# Reading a nanobody interface on a RidA protein

The target is a bacterial protein of the RidA family, shown here as a sequence that may be one domain of it. The binding site combines helical surface with neighbouring loops and mixes charged, polar and nonpolar side chains. The binder is a 113-residue nanobody (VHH).

Target sequence: MLDPKSVPLSPAIAAGDFLFLSGQIAFGPDGAMAGDDIASQTHQVFRNIQAVLATHGATLENVVNATVYLTDPEDFAAFNTVYADYFPGTPPARTTVIAGLLAGARVELTVIARQSSKDTASGPGM

Starting nanobody: QVQLVESGGGLVQPGRSLRLSCAASGYLLSLSGTAWYRQAPGKQRELVASIIRSGITYYADSVKGRFTISRDNGKNTVYLQMNSLKPEDTAVYYCNVVAKDYWGQGTQVTVSS

This is the structural model for those sequences.
């Protein structure tokens, strides 16, 4: 049984100005995979990333690096079209590769966000 | 202040149609993708359809061929045309701006005979 809460990892770790997130797959709040198509899973992965970032006062605008793992190269175009909407400004630096993934995931995404000590002021969307 | 207001829900018989609207204020829907989600009692919120900035659309398998998402940038509104409705479509439907994670309060759709 793959349960992200039962594995030895932190959702995020701060180091200097940077926040390192663990990879996210498309588990929804009930622990079930959010659909079996790439668009549904990409949306859920971003919802999960946004939730982790928010616990540190960060948003997707803070993301400077993204590593994308896809299981199927035929998903690349559809993944990118959904992905682009989460970064309407300048997108982060990115690596995308094909890899085997756990739990029926079609996509896994990890990000690095940047927050300086000056940027840690409270409030949503900082 | 950003607001998303869903409307157009109601009680309908199976096989009928409804058109949902999501009107936005304080944010231009052309700047990011918009998605419709739905939540039935006791279930997690699930993606129904999305329209990205470029206008390309995606649909959950359970609604493909029956539902159509569209956007009117002049009215700052996104629509969900729901045809051939089934009891399984019964849920609260929510509009979402994906980049900012903005949500409306939802509109109820009930499909029953």
């Amino acid at each position: 049984m793959l349960d992200p809460k039962s594995v030895p990892l932190s959702p995020a770790i701060a180091a200097g100005d940077f926040l390192f997130l663990s990879g996210q797959i498309a588990f929804g709040p009930d622990g079930a995979m959010a659909g079996d198509d790439i668009a549904s899973q990409t949306h859920q992965v971003f919802r999960n990333i946004q939730a982790v970032l928010a616990t540190h006062g960060a948003t997707l605008e803070n993301v400077v690096n993204a590593t994308v793992y896809l299981t199927d190269p035929e998903d690349f175009a559809a993944f990118n079209t959904v992905y682009a909407d989460y970064f309407p400004g300048t997108p982060p630096a990115r690596t995308t590769v094909i890899a085997g993934l756990l739990a029926g995931a079609r996509v896994e995404l990890t990000v690095i966000a940047r927050q300086s000590s000056k940027d840690t002021a409270s409030g949503p969307g900082m | 202040q950003v607001q998303l207001v869903e409307s157009g829900g109601g009680l309908v018989q199976p096989g009928r149609s409804l058109r949902l609207s999501c009107a936005a204020s304080g944010y231009l829907l052309s700047l990011s993708g918009t998605a419709w989600y739905r939540q039935a009692p006791g279930k997690q919120r699930e993606l129904v359809a999305s329209i990205i900035r470029s206008g390309i659309t995606y649909y959950a398998d359970s609604v493909k061929g029956r539902f159509t998402i569209s956007r009117d940038n002049g009215k700052n509104t996104v629509y969900l045309q729901m045809n051939s409705l089934k009891p399984e479509d019964t849920a609260v439907y929510y509009c979402n701006v994906v980049a900012k994670d903005y949500w409306g309060q939802g509109t109820q759709v009930t499909v029953s005979s």

All structures and binding changes here are a computational model's predictions, not observations. Residues are numbered sequentially along each chain, not by an antibody scheme.

At the start, the nanobody's CDR1 and CDR2 loops meet the target around D85, CDR3 reaches the target's Q50, E61, Y86 and P88, and the framework lies against the target's H43 and R47. Each mutant is made from the baseline, the best design so far, and compared with it. Mutations always refer to the nanobody.

## 1. A99T

If the A99T mutant were made, would it lose grip on the target?

Prediction: Yes, its grip would loosen.

A99 in CDR3 rests against the target's Y86 and P88, and its backbone hydrogen-bonds to the target's Q50. With threonine, the model finds no reliable binding pose. A side chain that branches so near the backbone may be too wide here. The starting design remains the baseline.

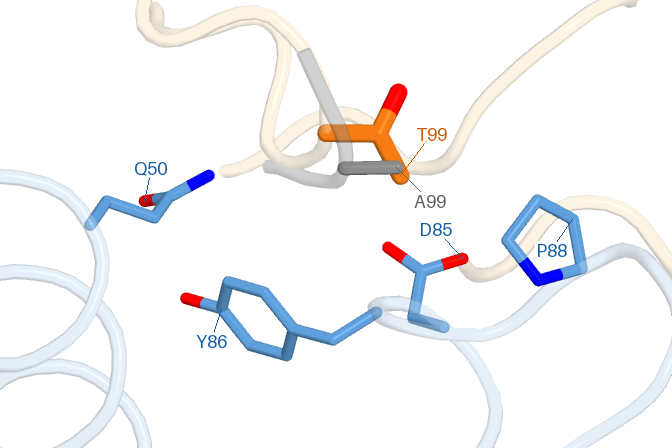
A99T near the target's Q50, Y86 and P88, with the old side chain gray, the new one orange and target residues blue. Here and below, any dashes link polar atoms that lie close in one sampled model; some don't hold up in repeat predictions, and the text doesn't count them.

## 2. S32K

Does S32K help or hurt?

Prediction: It hurts.

S32 in CDR1 hydrogen-bonds to the backbone of the target's D85. Lysine might seem a natural partner for an aspartate, but the mutant has no dependable pose. Its long side chain probably cannot replace a hydroxyl working at short range. The mutation is dropped.

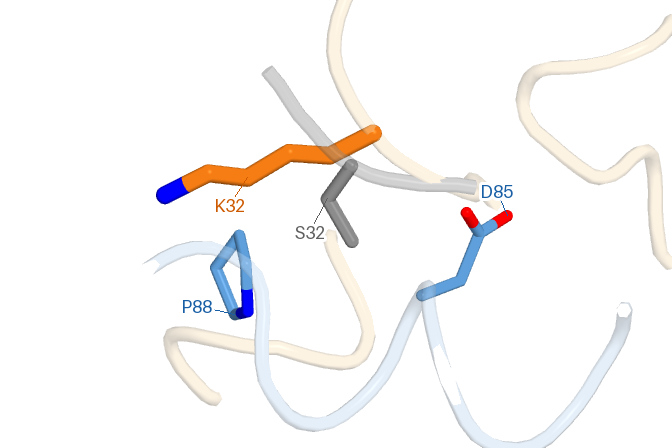
S32K beside the target's D85 and P88.

## 3. R53I + D101Y

How does R53I + D101Y compare with the baseline?

Prediction: It probably underperforms.

R53 in CDR2 lies against the target's P88 and hydrogen-bonds to its backbone, while R53's own backbone bonds to the target's D85. D101 in CDR3 touches the target's Q50. The mutant cannot be placed with confidence. Isoleucine lacks arginine's hydrogen-bond donors and tyrosine adds bulk, so either could be responsible. Neither is kept.

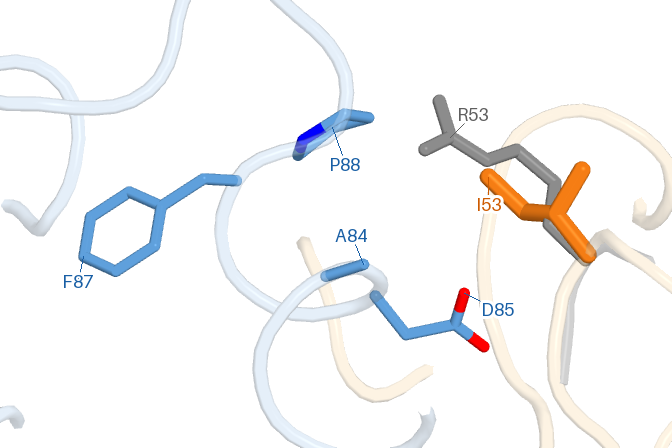
R53I, laid onto the baseline's pose, with the target's A84, D85 and P88.

## 4. S32R + A99I

If the baseline acquires S32R + A99I, which way would binding move?

Prediction: Downward, most likely.

The hydroxyl that bonds to the target's D85 backbone gives way to a long cation, and the methyl against the target's Y86 and P88 becomes a branched chain. No convincing pose emerges. Both mutations echo earlier losses, though their effects cannot be separated here. The baseline stands.

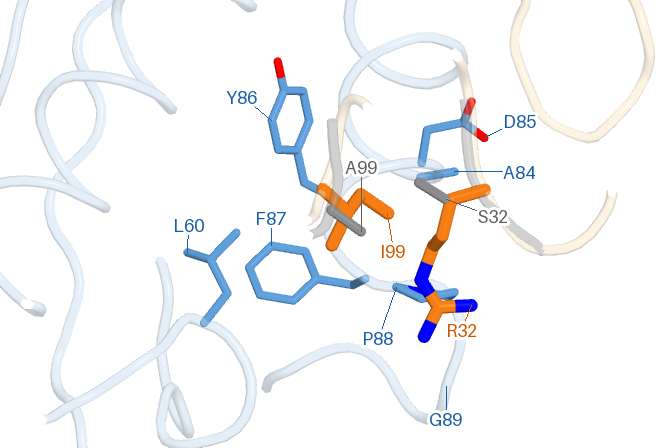
S32R + A99I, laid onto the baseline's pose, near the target's D85, Y86 and P88.

## 5. S32K + A99M

Would the S32K + A99M mutant lose its hold on the target?

Prediction: Yes, its hold would weaken.

Methionine offers a flexible, unbranched chain to the target's Y86 and P88, but the pose is again uncertain. S32K is already unfavourable alone, so we learn only that methionine does not rescue it. Both are discarded.

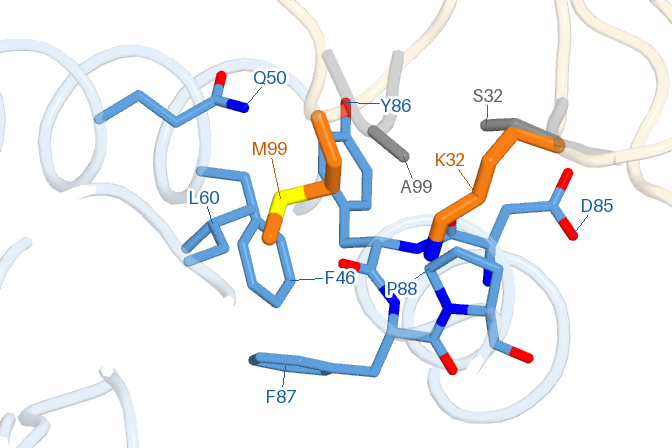
S32K + A99M, laid onto the baseline's pose, near the target's Q50, D85, Y86 and P88.

## 6. S32T + A99S

Does S32T + A99S help or hurt?

Prediction: It helps.

T32 preserves the hydrogen bond to the target's D85 backbone and adds packing on the target's P88, plausibly through its extra methyl. S99 still fits against the target's Y86 and P88, although the backbone bond to Q50 disappears. Modest changes in size seem to suit this area, but the credit belongs to the pair. This mutant becomes the baseline.

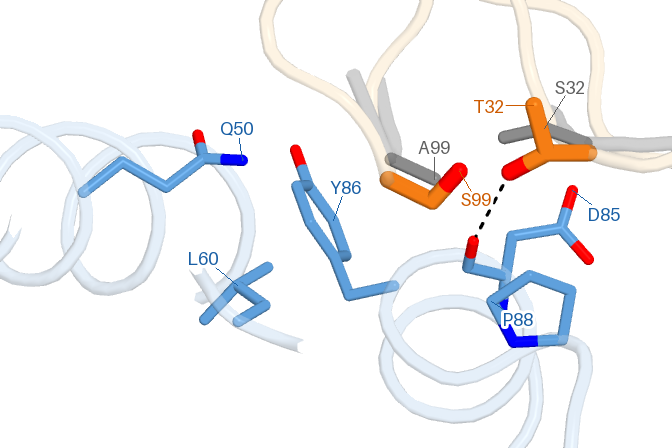
S32T + A99S with the target's Q50, D85, Y86 and P88.

## 7. I56L + S99E

How does I56L + S99E measure up to the baseline?

Prediction: It probably falls far short.

I56 in CDR2 only grazes the target's T81, whereas S99 nestles against the target's Y86 and P88. The mutant has no trustworthy pose. A long, charged glutamate beside those rings is the likelier culprit, though I56L is not cleared. Neither carries forward.

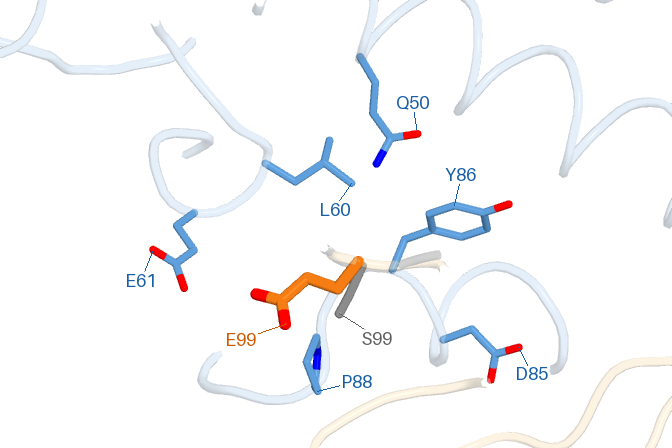
S99E near the target's E61, Y86 and P88.

## 8. I52L

Suppose the baseline acquires I52L: which way would binding move?

Prediction: Sharply upward, most likely.

I52 in CDR2 packs against the target's T81 and D85. Leucine keeps those contacts, and the nanobody's Y58 now also reaches the target's V82. Moving the branch one carbon outward may let CDR2 settle better on this helix, although the contacts alone hardly explain so large a gain. I52L joins the baseline.

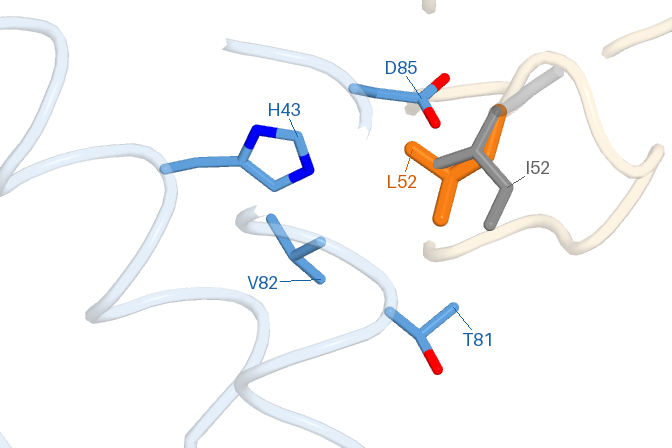
I52L with the target's T81, V82 and D85.

## 9. T32G + V98L

If the T32G + V98L mutant were made, would its grip slip?

Prediction: No, its grip would stay about the same.

G32 gives up the hydrogen bond and only brushes the target's D85. In CDR3, L98 retains the backbone bond to the target's Q50 and the packing on Y86, but trades contact with D85 for H43. The nanobody's R53 also loses its salt bridge and packing with the target's D85, and its bond to the P88 backbone. The leucine may offset these losses. The baseline is unchanged.

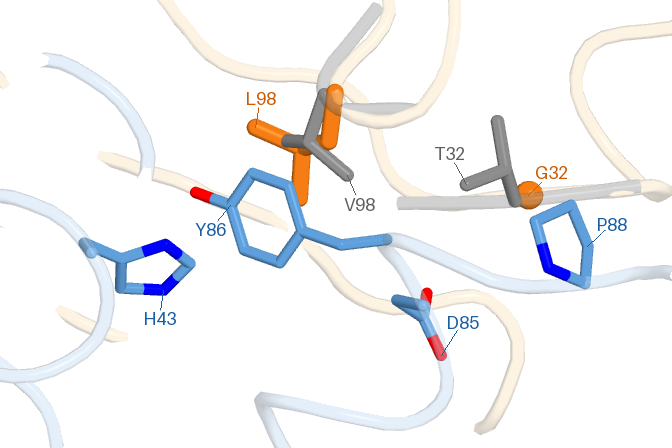
T32G + V98L with the target's H43, D85, Y86 and P88.

## 10. T32G + Y58D

Does T32G + Y58D help or hurt?

Prediction: It hurts badly.

Y58 in CDR2 covers the target's A39 and V82. Aspartate exchanges that packing for a hydrogen bond to the target's S40 and puts a negative charge near the target's D37. G32 again gives up its bond to the target's D85, and the nanobody's R53 loses hold of the target's P88. Since the previous mutant tolerates T32G, suspicion falls on repulsion and lost packing at position 58. Both mutations are rejected.

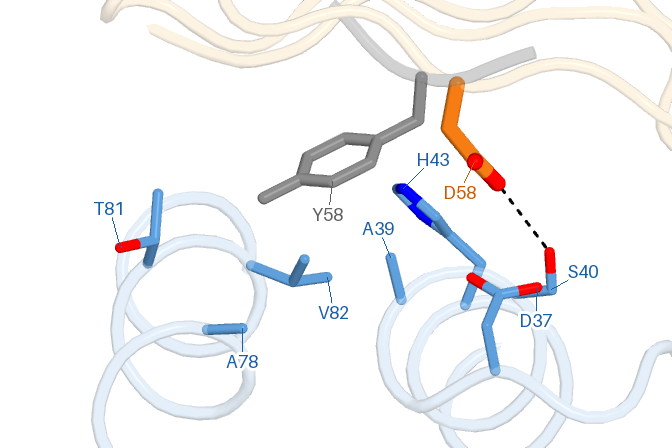
Y58D with the target's D37, A39, S40 and V82.

## 11. S54G + Y58H

How does S54G + Y58H fare against the baseline?

Prediction: It probably outperforms it.

H58 keeps a ring against the target's A39, gives up V82, and hydrogen-bonds to both D37 and S40. Framework residue Q44 also gains packing on the target's G28 and a bond to the D30 backbone. Position 54 in CDR2 has no lasting target contact as serine or glycine. Histidine's fit with these polar neighbours is the natural explanation, but glycine could contribute through loop shape. Both enter the baseline.

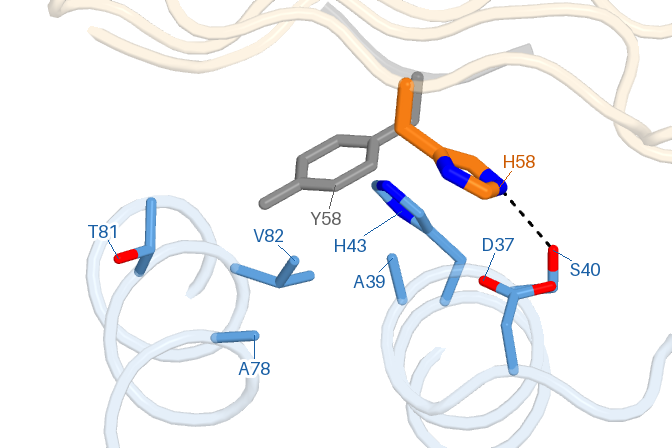
Y58H with the target's D37, A39, S40 and V82.

## 12. G33E

If the baseline takes on G33E, where would binding go?

Prediction: Steeply downward, most likely.

G33 in CDR1 hydrogen-bonds through its backbone to the target's D85. With glutamate, no credible pose is found. The new side chain may crowd this close approach and bring acid near acid. Glycine stays.

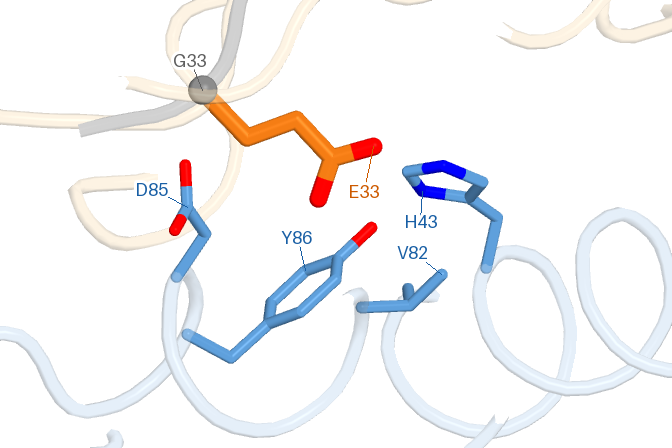
G33E, laid onto the baseline's pose, near the target's H43, V82, D85 and Y86.

## 13. L52D + D101V

Would the L52D + D101V mutant lose grip on the target?

Prediction: Yes, its grip would loosen greatly.

L52 lies across the target's T81, V82 and D85, and D101 touches the target's Q50. The model cannot settle on a pose for the mutant. Aspartate at 52 probably sacrifices nonpolar packing and repels the target's D85, though D101V may share the blame. Neither is retained.

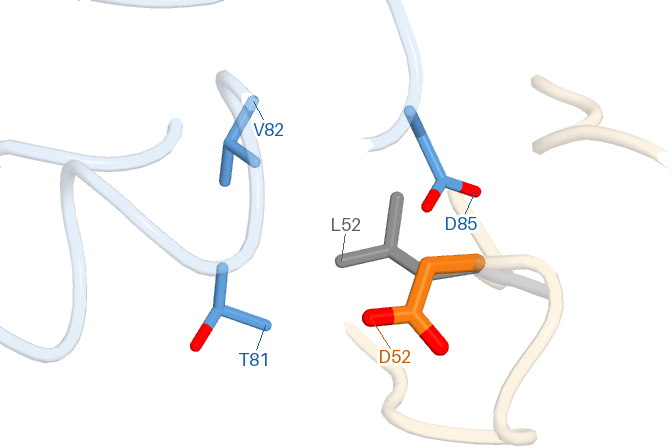
L52D, laid onto the baseline's pose, with the target's T81, V82 and D85.

## 14. L31D

Does L31D help or hurt?

Prediction: Neither.

Position 31 in CDR1 only skims the target's P88, as leucine or as aspartate. Elsewhere, the nanobody's Q44 loses its bond to the target's D30 backbone, with no evident cost. This position seems too peripheral for the added charge to matter. The baseline keeps L31.

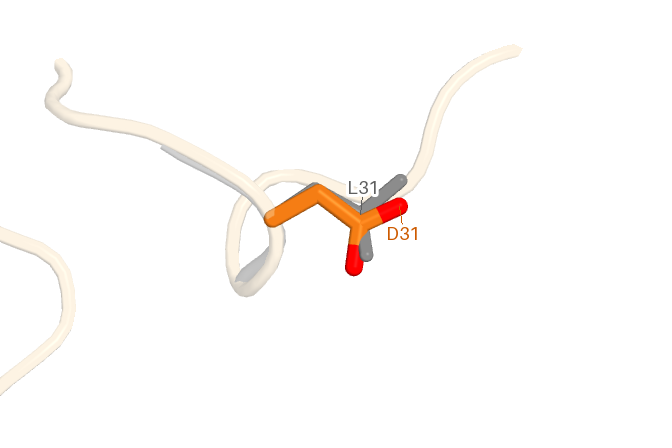
L31D, with no target residue close enough to be drawn.

## 15. L28E

How does L28E compare with the baseline?

Prediction: It probably matches it.

Neither leucine nor glutamate at this CDR1 position makes a persistent contact with the target. The change in chemistry presumably has little to act on, and it is not adopted.

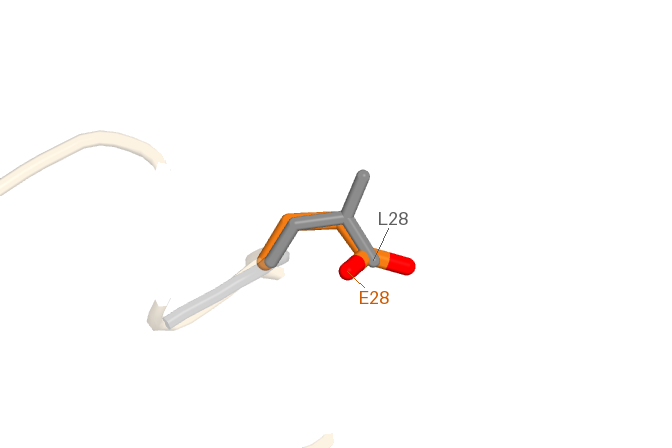
L28E, with no target residue near enough to appear.

## 16. T32I + S50E

If the baseline acquires T32I + S50E, which way would binding move?

Prediction: Far downward, most likely.

T32 bonds to the target's D85 backbone, while S50 in CDR2 both touches and hydrogen-bonds to the target's H43. The mutant yields no reliable pose. Each mutation replaces a compact, hydroxyl-bearing side chain with a larger one, so crowding at either position is plausible. The baseline stands.

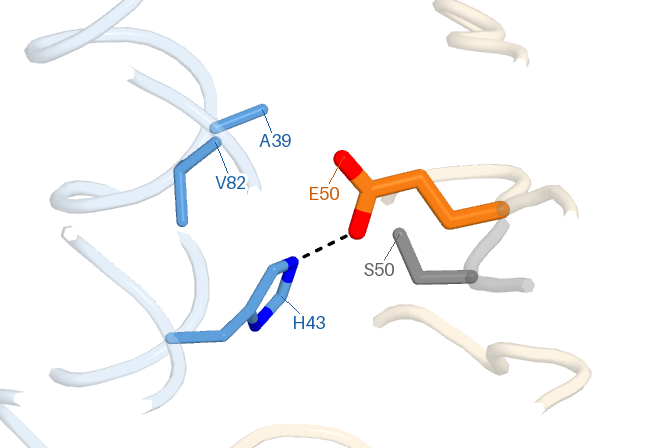
S50E near the target's A39, H43 and V82.

## 17. G33S + S99G

If the G33S + S99G mutant were made, would its hold weaken?

Prediction: Yes, considerably.

G33S adds a side chain where the backbone meets the target's D85, and S99G removes the one resting on the target's Y86 and P88. The pose becomes uncertain. Crowding at 33, or lost packing and a floppier loop at 99, could account for this. Both are set aside.

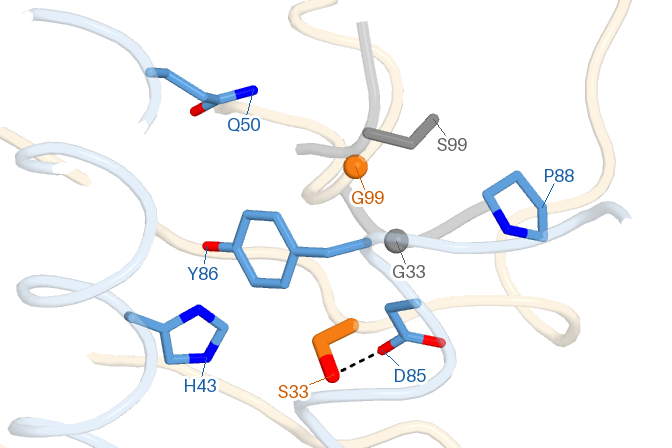
G33S + S99G with the target's D85, Y86 and P88.

## 18. G33K

Does G33K help or hurt?

Prediction: It hurts severely.

Lysine offers a positive charge where glycine's backbone bonds to the target's D85, yet no dependable pose results. Because glutamate also fares badly alone, the obstacle is probably space or backbone geometry more than charge. G33 remains.

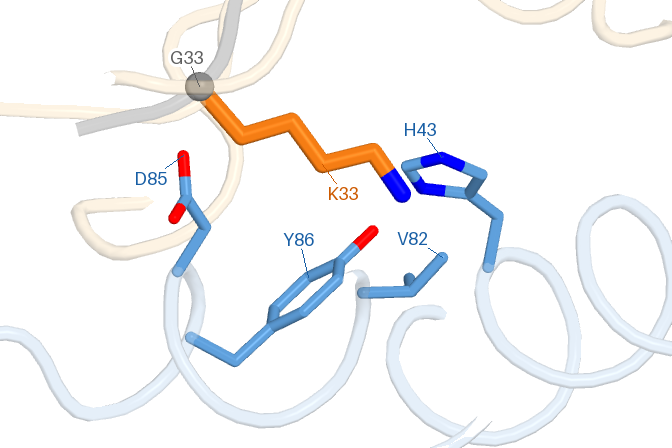
G33K, laid onto the baseline's pose, near the target's H43, V82, D85 and Y86.

## 19. S50L + S99V

How does S50L + S99V fare against the baseline?

Prediction: It probably underperforms by a wide margin.

Leucine cannot make serine's hydrogen bond to the target's H43, and valine brings a branched side chain against the target's Y86 and P88, much as threonine does in A99T. The mutant cannot be docked convincingly. Either mutation may be responsible, and neither is kept.

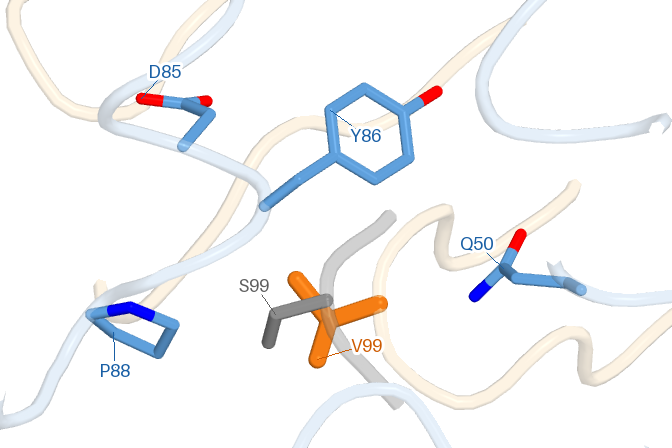
S99V with the target's Q50, D85, Y86 and P88.

## The resulting design

The best design overall is mutant 11, which carries S32T + I52L + S54G + Y58H + A99S. It is predicted to bind far better than the starting nanobody, and its interface is modelled with confidence.

Final nanobody: QVQLVESGGGLVQPGRSLRLSCAASGYLLSLTGTAWYRQAPGKQRELVASILRGGITHYADSVKGRFTISRDNGKNTVYLQMNSLKPEDTAVYYCNVVSKDYWGQGTQVTVSS

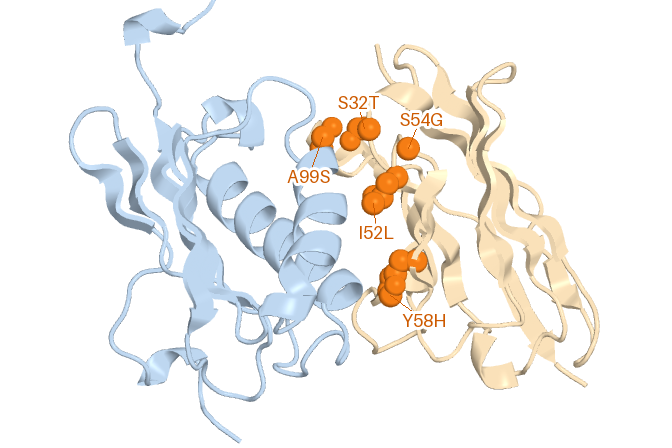
The whole final complex, with the target pale blue, the nanobody pale orange and side chains that differ from the start as orange spheres.

## What this target wants

The predictions favor a close fit around the target's D85, Y86 and P88, made with small side chains. Keep glycine at nanobody position 33. At 32, threonine or serine can bond to the target's backbone, and glycine is tolerated alongside V98L. At 99, alanine or serine fits. Avoid long or charged side chains at all three, and branching at 99, remembering that many of these were tried only in pairs.

In CDR2, the predictions favor leucine at 52 against the target's T81, V82 and D85, the clearest gain from a single mutation. At 58 they favor a ring, preferably a histidine that can bond to the target's D37 and S40, and argue against an acid there or at 52. On weaker evidence from paired mutations, they favor keeping S50 against the target's H43 and R53 by the target's D85 and P88.

The remaining modelled support comes from V98 and D101 at the target's Q50, K100 in a salt bridge with the target's E61, and the framework: Y37 and W103 on the target's R47, L47 on the target's H43, and Q44 on the target's G28–D30 loop. Nanobody positions 28 and 31 accept an acid with little predicted effect. Overall, the predictions favor small adjustments of shape and hydrogen bonding over added bulk or charge in the heart of the interface.